Target, mouse cathepsin F: APPEWDWRKKGAVTEVKNQGMCGSCWAFSVTGNVEGQWFLNRGTLLSLSEQELLDCDKVDKACLGGLPSNAYAAIKNLGGLETEDDYGYQGHVQTCNFSAQMAKVYINDSVELSRNENKIAAWLAQKGPISVAINAFGMQFYRHGIAHPFRPLCSPWFIDHAVLLVGYGNRSNIPYWAIKNSWGSDWGEEGYYYLYRGSGACGVNTMASSAVVN

Starting minibinder, 69 residues: SSEEEDKKLLKEILILIQKAMREKRDWVLKGKATPAEVLKSLKTVYDLAKAGKYAEALDHLKKFIAKVE

Folding the sequences together gives this model.
């Protein structure tokens, strides 16, 4: 794998979004992944609807949480995903208003990825941004730099937040993951979380997944 | 032993942190704490635990939860 990679510089990542007071991180992680997969396969970067997932993924619990695996299945079963412009974010569950005629994106399948961070980095560089889940306790205090949270309080056993890996690299010989969060662009480094790479910090390597677009 | 006591304290801290993470939105919505107060308290717990001051971290966290519950 290359020593560094950043999908933001390749045009595969939309603007940082804000989930607000809704526990919808799972939807933002999934839309971010699908946005990247669609760009890489079809050449167009579209900002995709988290609200569609909140309203229409009946297996998950909307603002009370969800899993990317259920969201991928929902996108497949619905027949597609609408754009933010056509199905805007409201931050609370509504009646499902999905329209197949308005869908702009489809996925064919989804995959669960290796827990090996070197293999995750290689996959990311070849195949696009990756949906991951982490223990977010330390993120609340994050401002800038490469975070290496106190491990007992960032245990991989208590995963509670879904985010998007968009790149990796080294900063002053400290390896990191570049992580797109969904808490607005004023949080962290312009909405991004830079997390130490190589130790399974905060469980970052335990629930990596991606949609597949053929 | 001291090591076993530390492990017990850390486990207790972690359980209460998880409770706080689940309930903090509700505390804020019900006016029991501001977002800033919750963040400051959790930061204090984090810093104390990182410094190995587990009993102090636990004590702080217990008092905060009792205040806002």
């Amino acid at each position: 794998a290359p020593p560094e990679w950043d999908w933001r510089k390749k045009g595969a990542v939309t603007e940082v979004k804000n989930q607000g007071m809704c526990g919808s991180c799972w939807a933002f992680s999934v839309t971010g992944n699908v946005e990247g997969q669609w760009f890489l396969n079809r050449g167009t970067l579209l900002s995709l609807s988290e609200q569609e997932l909140l309203d229409c993924d009946k297996v998950d619990k909307a603002c009370l949480g969800g899993l990317p695996s259920n969201a991928y299945a929902a996108i497949k079963n619905l027949g597609g995903l609408e754009t933010e412009d056509d199905y805007g974010y409201q931050g609370h569950v509504q009646t499902c208003n999905f329209s197949a005629q308005m869908a702009k994106v489809y996925i064919n399948d989804s995959v669960e990825l290796s827990r090996n961070e070197n293999k995750i980095a290689a996959w990311l560089a070849q195949k696009g941004p990756i949906s991951v889940a982490i223990n977010a306790f330390g993120m609340q205090f994050y401002r800038h730099g490469i975070a290496h949270p106190f491990r007992p309080l960032c245990s991989p056993w208590f995963i509670d937040h879904a985010v998007l890996l968009v790149g990796y690299g080294n900063r002053s010989n400290i390896p990191y993951w570049a992580i797109k969060n969904s808490w607005g662009s004023d949080w962290g480094e312009e909405g991004y979380y830079y997390l130490y790479r190589g130790s399974g910090a905060c469980g970052v390597n335990t629930m990596a997944s991606s949609a597949v677009v053929n | 032993s001291s090591e076993e006591e530390d492990k017990k304290l850390l486990k207790e801290i972690l359980i209460l942190i998880q409770k706080a993470m689940r309930e903090k939105r509700d505390w804020v919505l019900k006016g029991k704490a501001t977002p800033a107060e919750v963040l400051k308290s959790l930061k204090t717990v984090y810093d104390l635990a990182k410094a190995g001051k587990y009993a102090e971290a636990l004590d702080h966290l217990k008092k905060f939860i009792a205040k806002v519950e």

The site is a largely hydrophobic surface formed by target F137, Q140 and F141, which are helical, and the loop residues F150, P152, L153 and F158. Binder helix 1 lays L10, L14, I17, Q18 and M21 across it, with hydrogen bonds from K24 to target Q140 and from R25 to the backbone of target M21 (both chains have a methionine at 21). Binder helix 2 contributes L39, L42, K43, Y46 and K50, mostly around target F141 and F150.

All structures here are computed rather than measured, as is every verdict on whether a mutation helps binding, hurts it or leaves it alone. Each mutant is built on and compared with the reference, the best design so far.

I17L changes a helix 1 residue that rests against target F137 and L153. Computed binding goes down. Leucine reaches the same partners, so the contacts alone don't explain the loss. Because the side chains are isomers, the likely issue is shape: isoleucine branches next to the backbone, at the beta carbon, while leucine carries its bulk farther out.

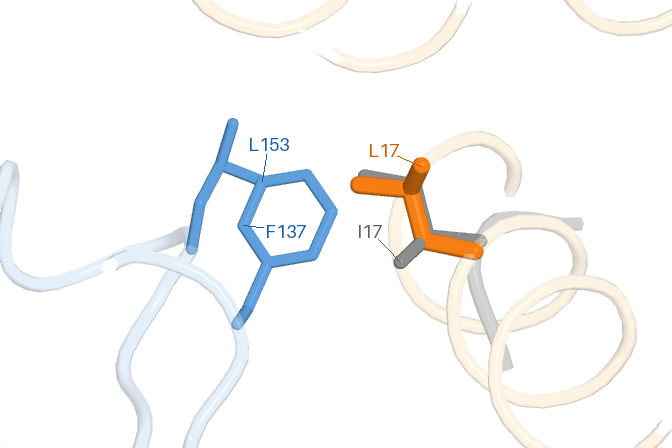
I17L beside target F137 and L153, with the old side chain in gray, the new one in orange and target residues in blue. Throughout, dashed lines are the polar contacts of just the one model drawn; only those that persist from model to model count as bonds in the text.

L14F puts an aromatic ring on helix 1 where leucine touches target F158. The mutant is inferior by the score. F14 keeps that contact and adds target S155, so touching more of the target is no guarantee of improvement. The rigid ring may be too bulky to sit comfortably against this loop.

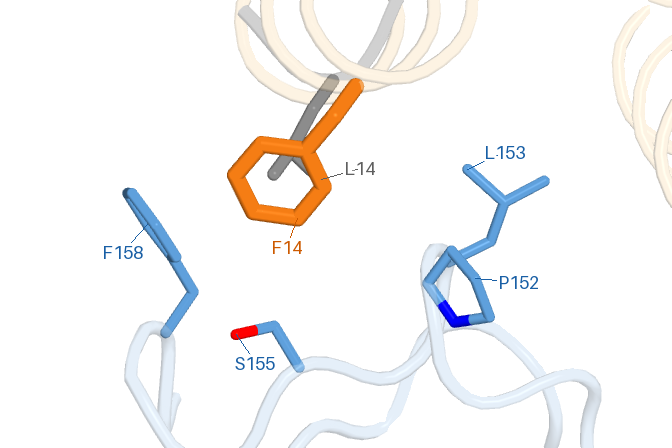
L14F with target P152, L153, S155 and F158.

L14V+L42F shrinks that same neighbor of target F158 and enlarges a helix 2 leucine lying against target F137 and F141. The predicted effect is positive, and this becomes the reference. V14 still meets F158, and F42 adds target Q140 to the leucine's partners, although binder I17 loses target L153. An aromatic ring nestled against the target's phenylalanines is a plausible source of the gain, but either mutation could be responsible.

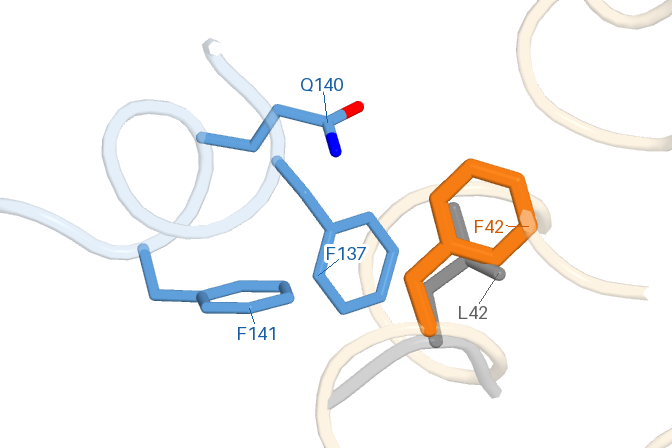
L42F among target F137, Q140 and F141.

Q18I+K24T replaces two polar residues on helix 1: Q18 leans on target F158, and K24 hydrogen-bonds to target Q140. Computed binding goes down sharply. I18 still touches F158, but T24 makes no lasting contact, and binder M21 and F42 both come away from Q140. Threonine is probably too short to stand in for lysine here, though the isoleucine may share the blame.

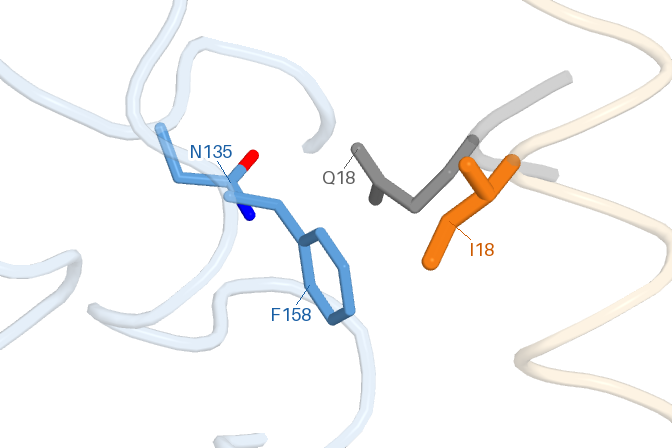
Q18I near target N135 and F158.

Y46I alters a helix 2 tyrosine that contacts target F137, F141, F150 and L153 and hydrogen-bonds to the backbone of F150. By the score, the mutant is far inferior. The binder can no longer be placed on the target with confidence, so there are no new contacts to interpret. Isoleucine has neither the broad ring nor the hydroxyl, and the result suggests that the tyrosine anchors the interface.

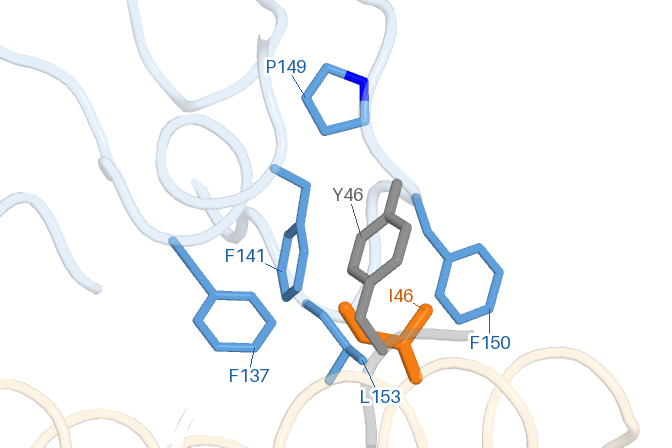
Y46I with target F137, F141, P149, F150 and L153.

R25M removes a charge from helix 1, where the reference's arginine touches target M21 and C22 and hydrogen-bonds to the backbone of that methionine. Computed binding stays about level, and the reference is kept. M25 lies against target M21 without the hydrogen bond, and binder L29 now joins it there. Either the new packing compensates or the bond is worth little.

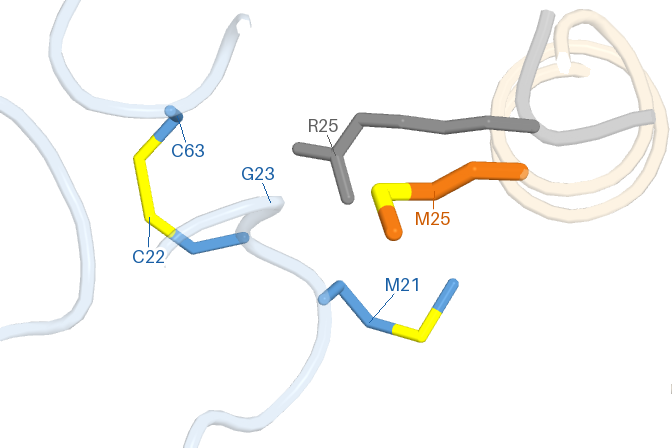
R25M beside target M21, C22, G23 and C63.

R25A cuts the same arginine, with its hold on target M21 and C22, back to a methyl group. The predicted effect is roughly neutral, so R25 stays. Alanine has no stable contact with the target, and nothing new appears elsewhere to compensate. The arginine's hydrogen bond therefore seems to contribute little overall, perhaps because water satisfies the same groups about as well.

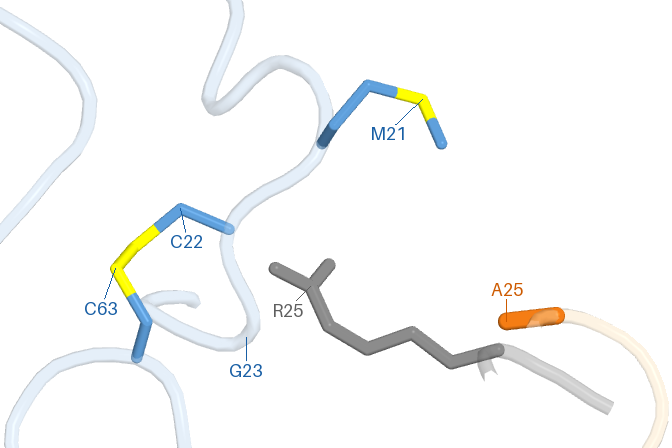
R25A beside target M21, C22, G23 and C63.

I17W+V28I enlarges two helix 1 residues: I17, which touches target F137, and V28, which has no regular partner on the target. The predicted effect is strongly negative. No reliable binding arrangement emerges. Since even leucine is unfavorable at 17, crowding by tryptophan is the natural suspect, but V28I is not tested separately.

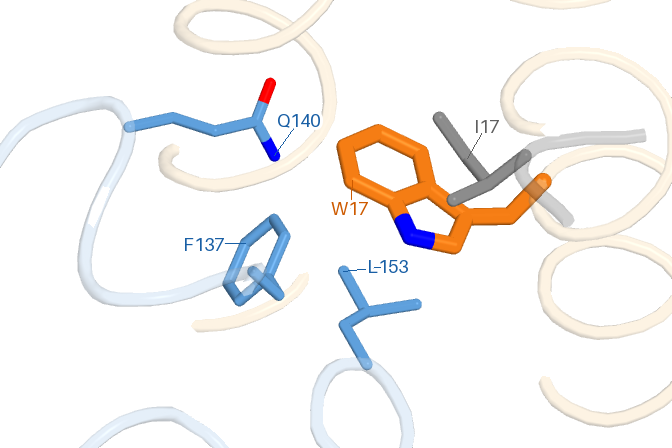
I17W with target F137, Q140 and L153.

Q18E turns the helix 1 glutamine resting on target F158 into an acid of nearly the same shape. Computed binding goes up, and E18 joins V14 and F42 in the reference. The glutamate still touches F158, while its neighbors rearrange: binder V14 moves from F158 to target P152, I17 regains target L153, and binder M21 picks up F158. No salt bridge appears, so the benefit may come from helix 1 settling differently on the site.

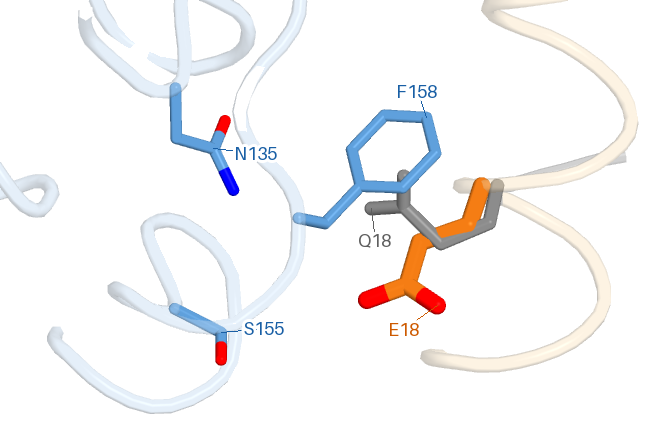
Q18E near target N135, S155 and F158.

Y46V+A49W moves aromatic bulk along helix 2, from the tyrosine amid target F137, F141, F150 and L153 to an alanine that only grazes F150 and L153. This mutant is inferior by the score. V46 retains just F137 and lacks the backbone hydrogen bond, while W49 covers target F150, P152 and L153. Binder R25 gains target M21, but L10 and V14 lose P152, and K24 loses its bond to target Q140. The tryptophan may replace part of the tyrosine's packing while disturbing helix 1.

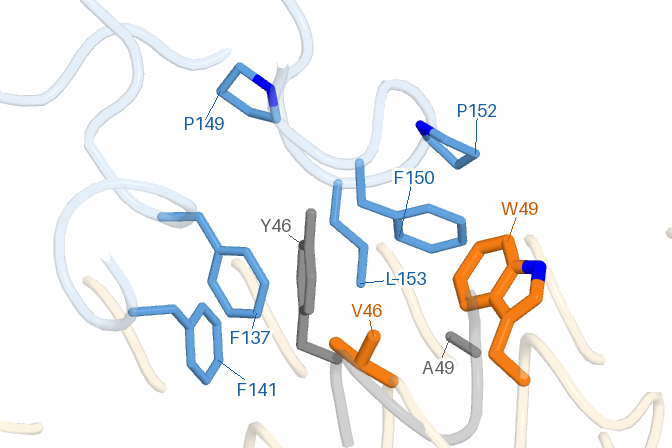
Y46V+A49W with target F137, F141, F150, P152 and L153.

R25I+F42Q changes the arginine, which now merely brushes target M21, G23, C63 and L64, and the helix 2 ring set against target F137 and F141. Computed binding goes down a long way. I25 has no firm contact, and binder V14 loses target P152. Q42 stays beside both phenylalanines and even hydrogen-bonds to target Q140. Given the earlier tolerance at 25, the likelier cost is a polar amide in hydrophobic surroundings, which the new bond apparently cannot repay.

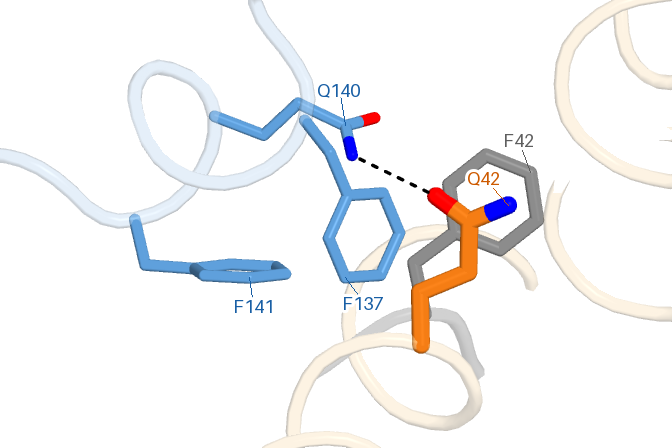
F42Q among target F137, Q140 and F141.

R22A+A49I trims a helix 1 arginine lying on target F158 and enlarges the helix 2 alanine at the edge of target F150 and L153. The predicted effect is large and negative. I49 now sits against both of those residues, but A22 is out of contact, and binder V14, I17 and M21 lose target P152, L153 and F158 respectively. The long arginine may be needed to cover F158, or bulk at 49 may lever helix 1 away; this mutant cannot distinguish the two.

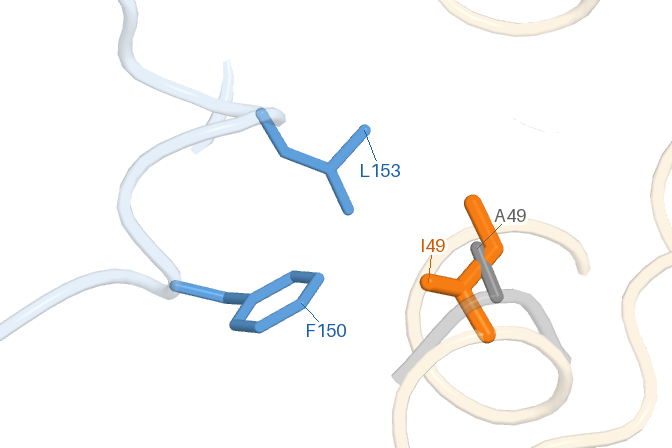
A49I next to target F150 and L153.

I17Y+R25F brings two aromatics onto helix 1, replacing the isoleucine on target F137 and L153 and the arginine skimming the region around target M21. The result is far inferior by the score. F25 spreads over target M21, C22 and G23, and Y17 keeps F137 but trades L153 for a hydrogen bond to target Q140. Binder M21 loses F137 and Q140, V14 shifts from target P152 to F158, and E18 ends up near the like charge of target D160. An oversized residue at 17 may be displacing the helix, though F25 could contribute.

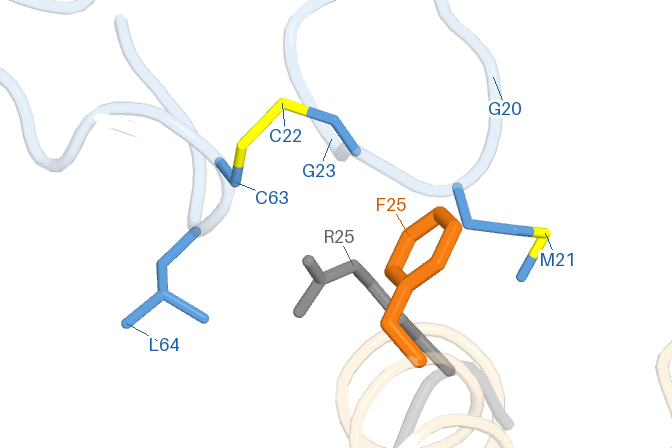
R25F with target G20, M21, C22, G23, C63 and L64.

L39I+F42L changes the helix 2 leucine that contacts target Q140 and F141, and restores the starting residue at 42, against target F137 and F141. Computed binding goes down. I39 hardly reaches the leucine's partners, while L42 keeps both phenylalanines; binder V14 loses target P152 and R25 gains target M21. Looser packing around F141 is a reasonable explanation, and it agrees with a preference for F42 without isolating it.

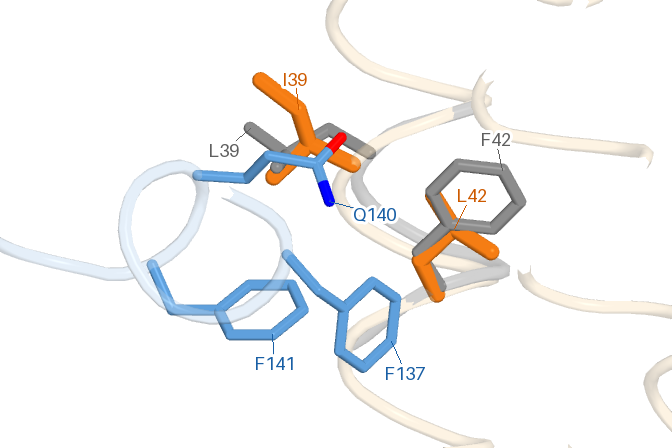
L39I+F42L against target F137, Q140 and F141.

R25N+Y46F shortens the lightly engaged arginine near target M21 and removes the hydroxyl through which Y46 bonds to the backbone of target F150. The predicted effect is heavily negative. F46 keeps all the tyrosine's packing partners but not that bond, and N25 finds no stable contact. Binder I17 also loses target L153, and K24 its bond to target Q140. As position 25 accepts alanine and methionine, the missing hydroxyl is the leading explanation, although asparagine, a poor helix former, may add to the cost.

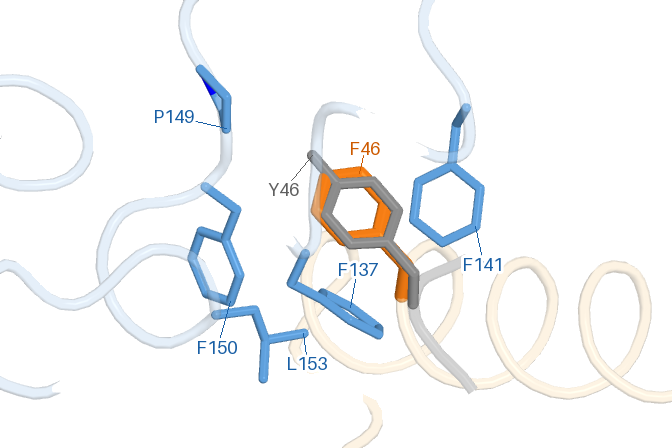
Y46F with target F137, F141, P149, F150 and L153.

L9N+I17V makes a polar substitution at a helix 1 position with no consistent target contact, and takes a methyl group off the isoleucine touching target F137 and L153. The mutant is superior by the score and becomes the reference. N9 remains out of contact and V17 keeps both partners, so the contacts don't account for the gain. A compact, beta-branched residue at 17 fits the results for leucine, tryptophan and tyrosine, but an indirect effect of N9 cannot be excluded.

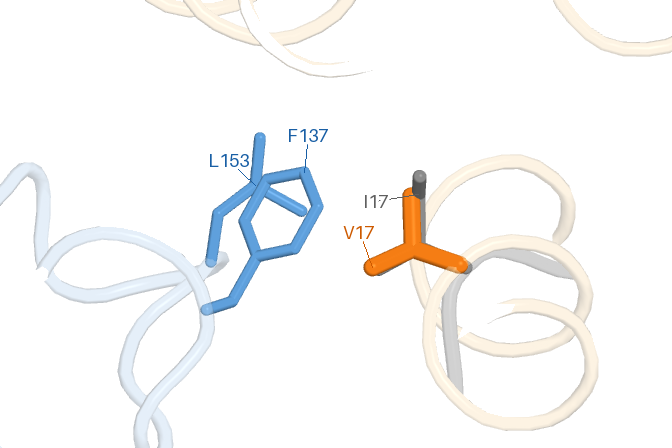
I17V beside target F137 and L153.

The best design overall, far superior to the start by the score and with a confidently predicted interface, carries L9N+L14V+I17V+Q18E+L42F: SSEEEDKKNLKEIVILVEKAMREKRDWVLKGKATPAEVLKSFKTVYDLAKAGKYAEALDHLKKFIAKVE

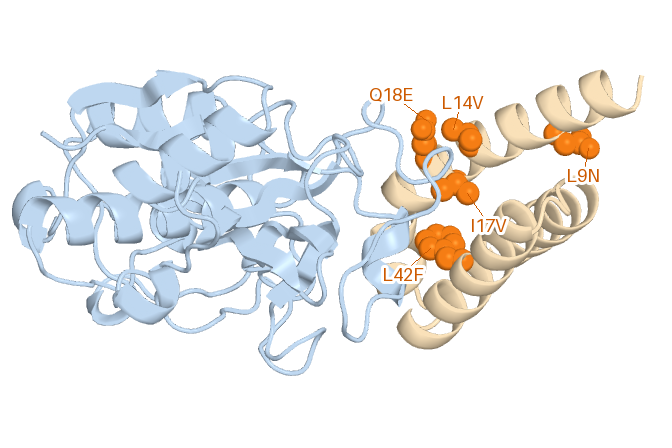
The whole final complex, with the target in pale blue, the binder in pale orange and side chains that differ from the start as orange spheres.

For this target, the predictions favor a binder that covers the hydrophobic patch closely without overfilling it. On binder helix 2, that means tyrosine at 46, with its ring among target F137, F141, F150 and L153 and its hydroxyl on the F150 backbone. Paired mutations also point to phenylalanine at 42 and leucine at 39, against the target's helical residues. On binder helix 1, the favored pattern is a small beta-branched residue at 17, a modest aliphatic one at 14, glutamate at 18, M21 and R22 over target F158, and a lysine at 24 that reaches target Q140. Of these, binder M21 is never varied, and R22 and K24 change only alongside other residues. Binder position 25 appears forgiving, at least of alanine and methionine.

The predictions argue against aromatics at binder positions 14 and 17, a polar residue at 42, shortening 22 or 24, and replacing Y46, and neither mutant with more bulk at 49 pays off. New contacts and hydrogen bonds count for little in computed binding when they come at the expense of the fit around target F137, Q140, F141 and F150.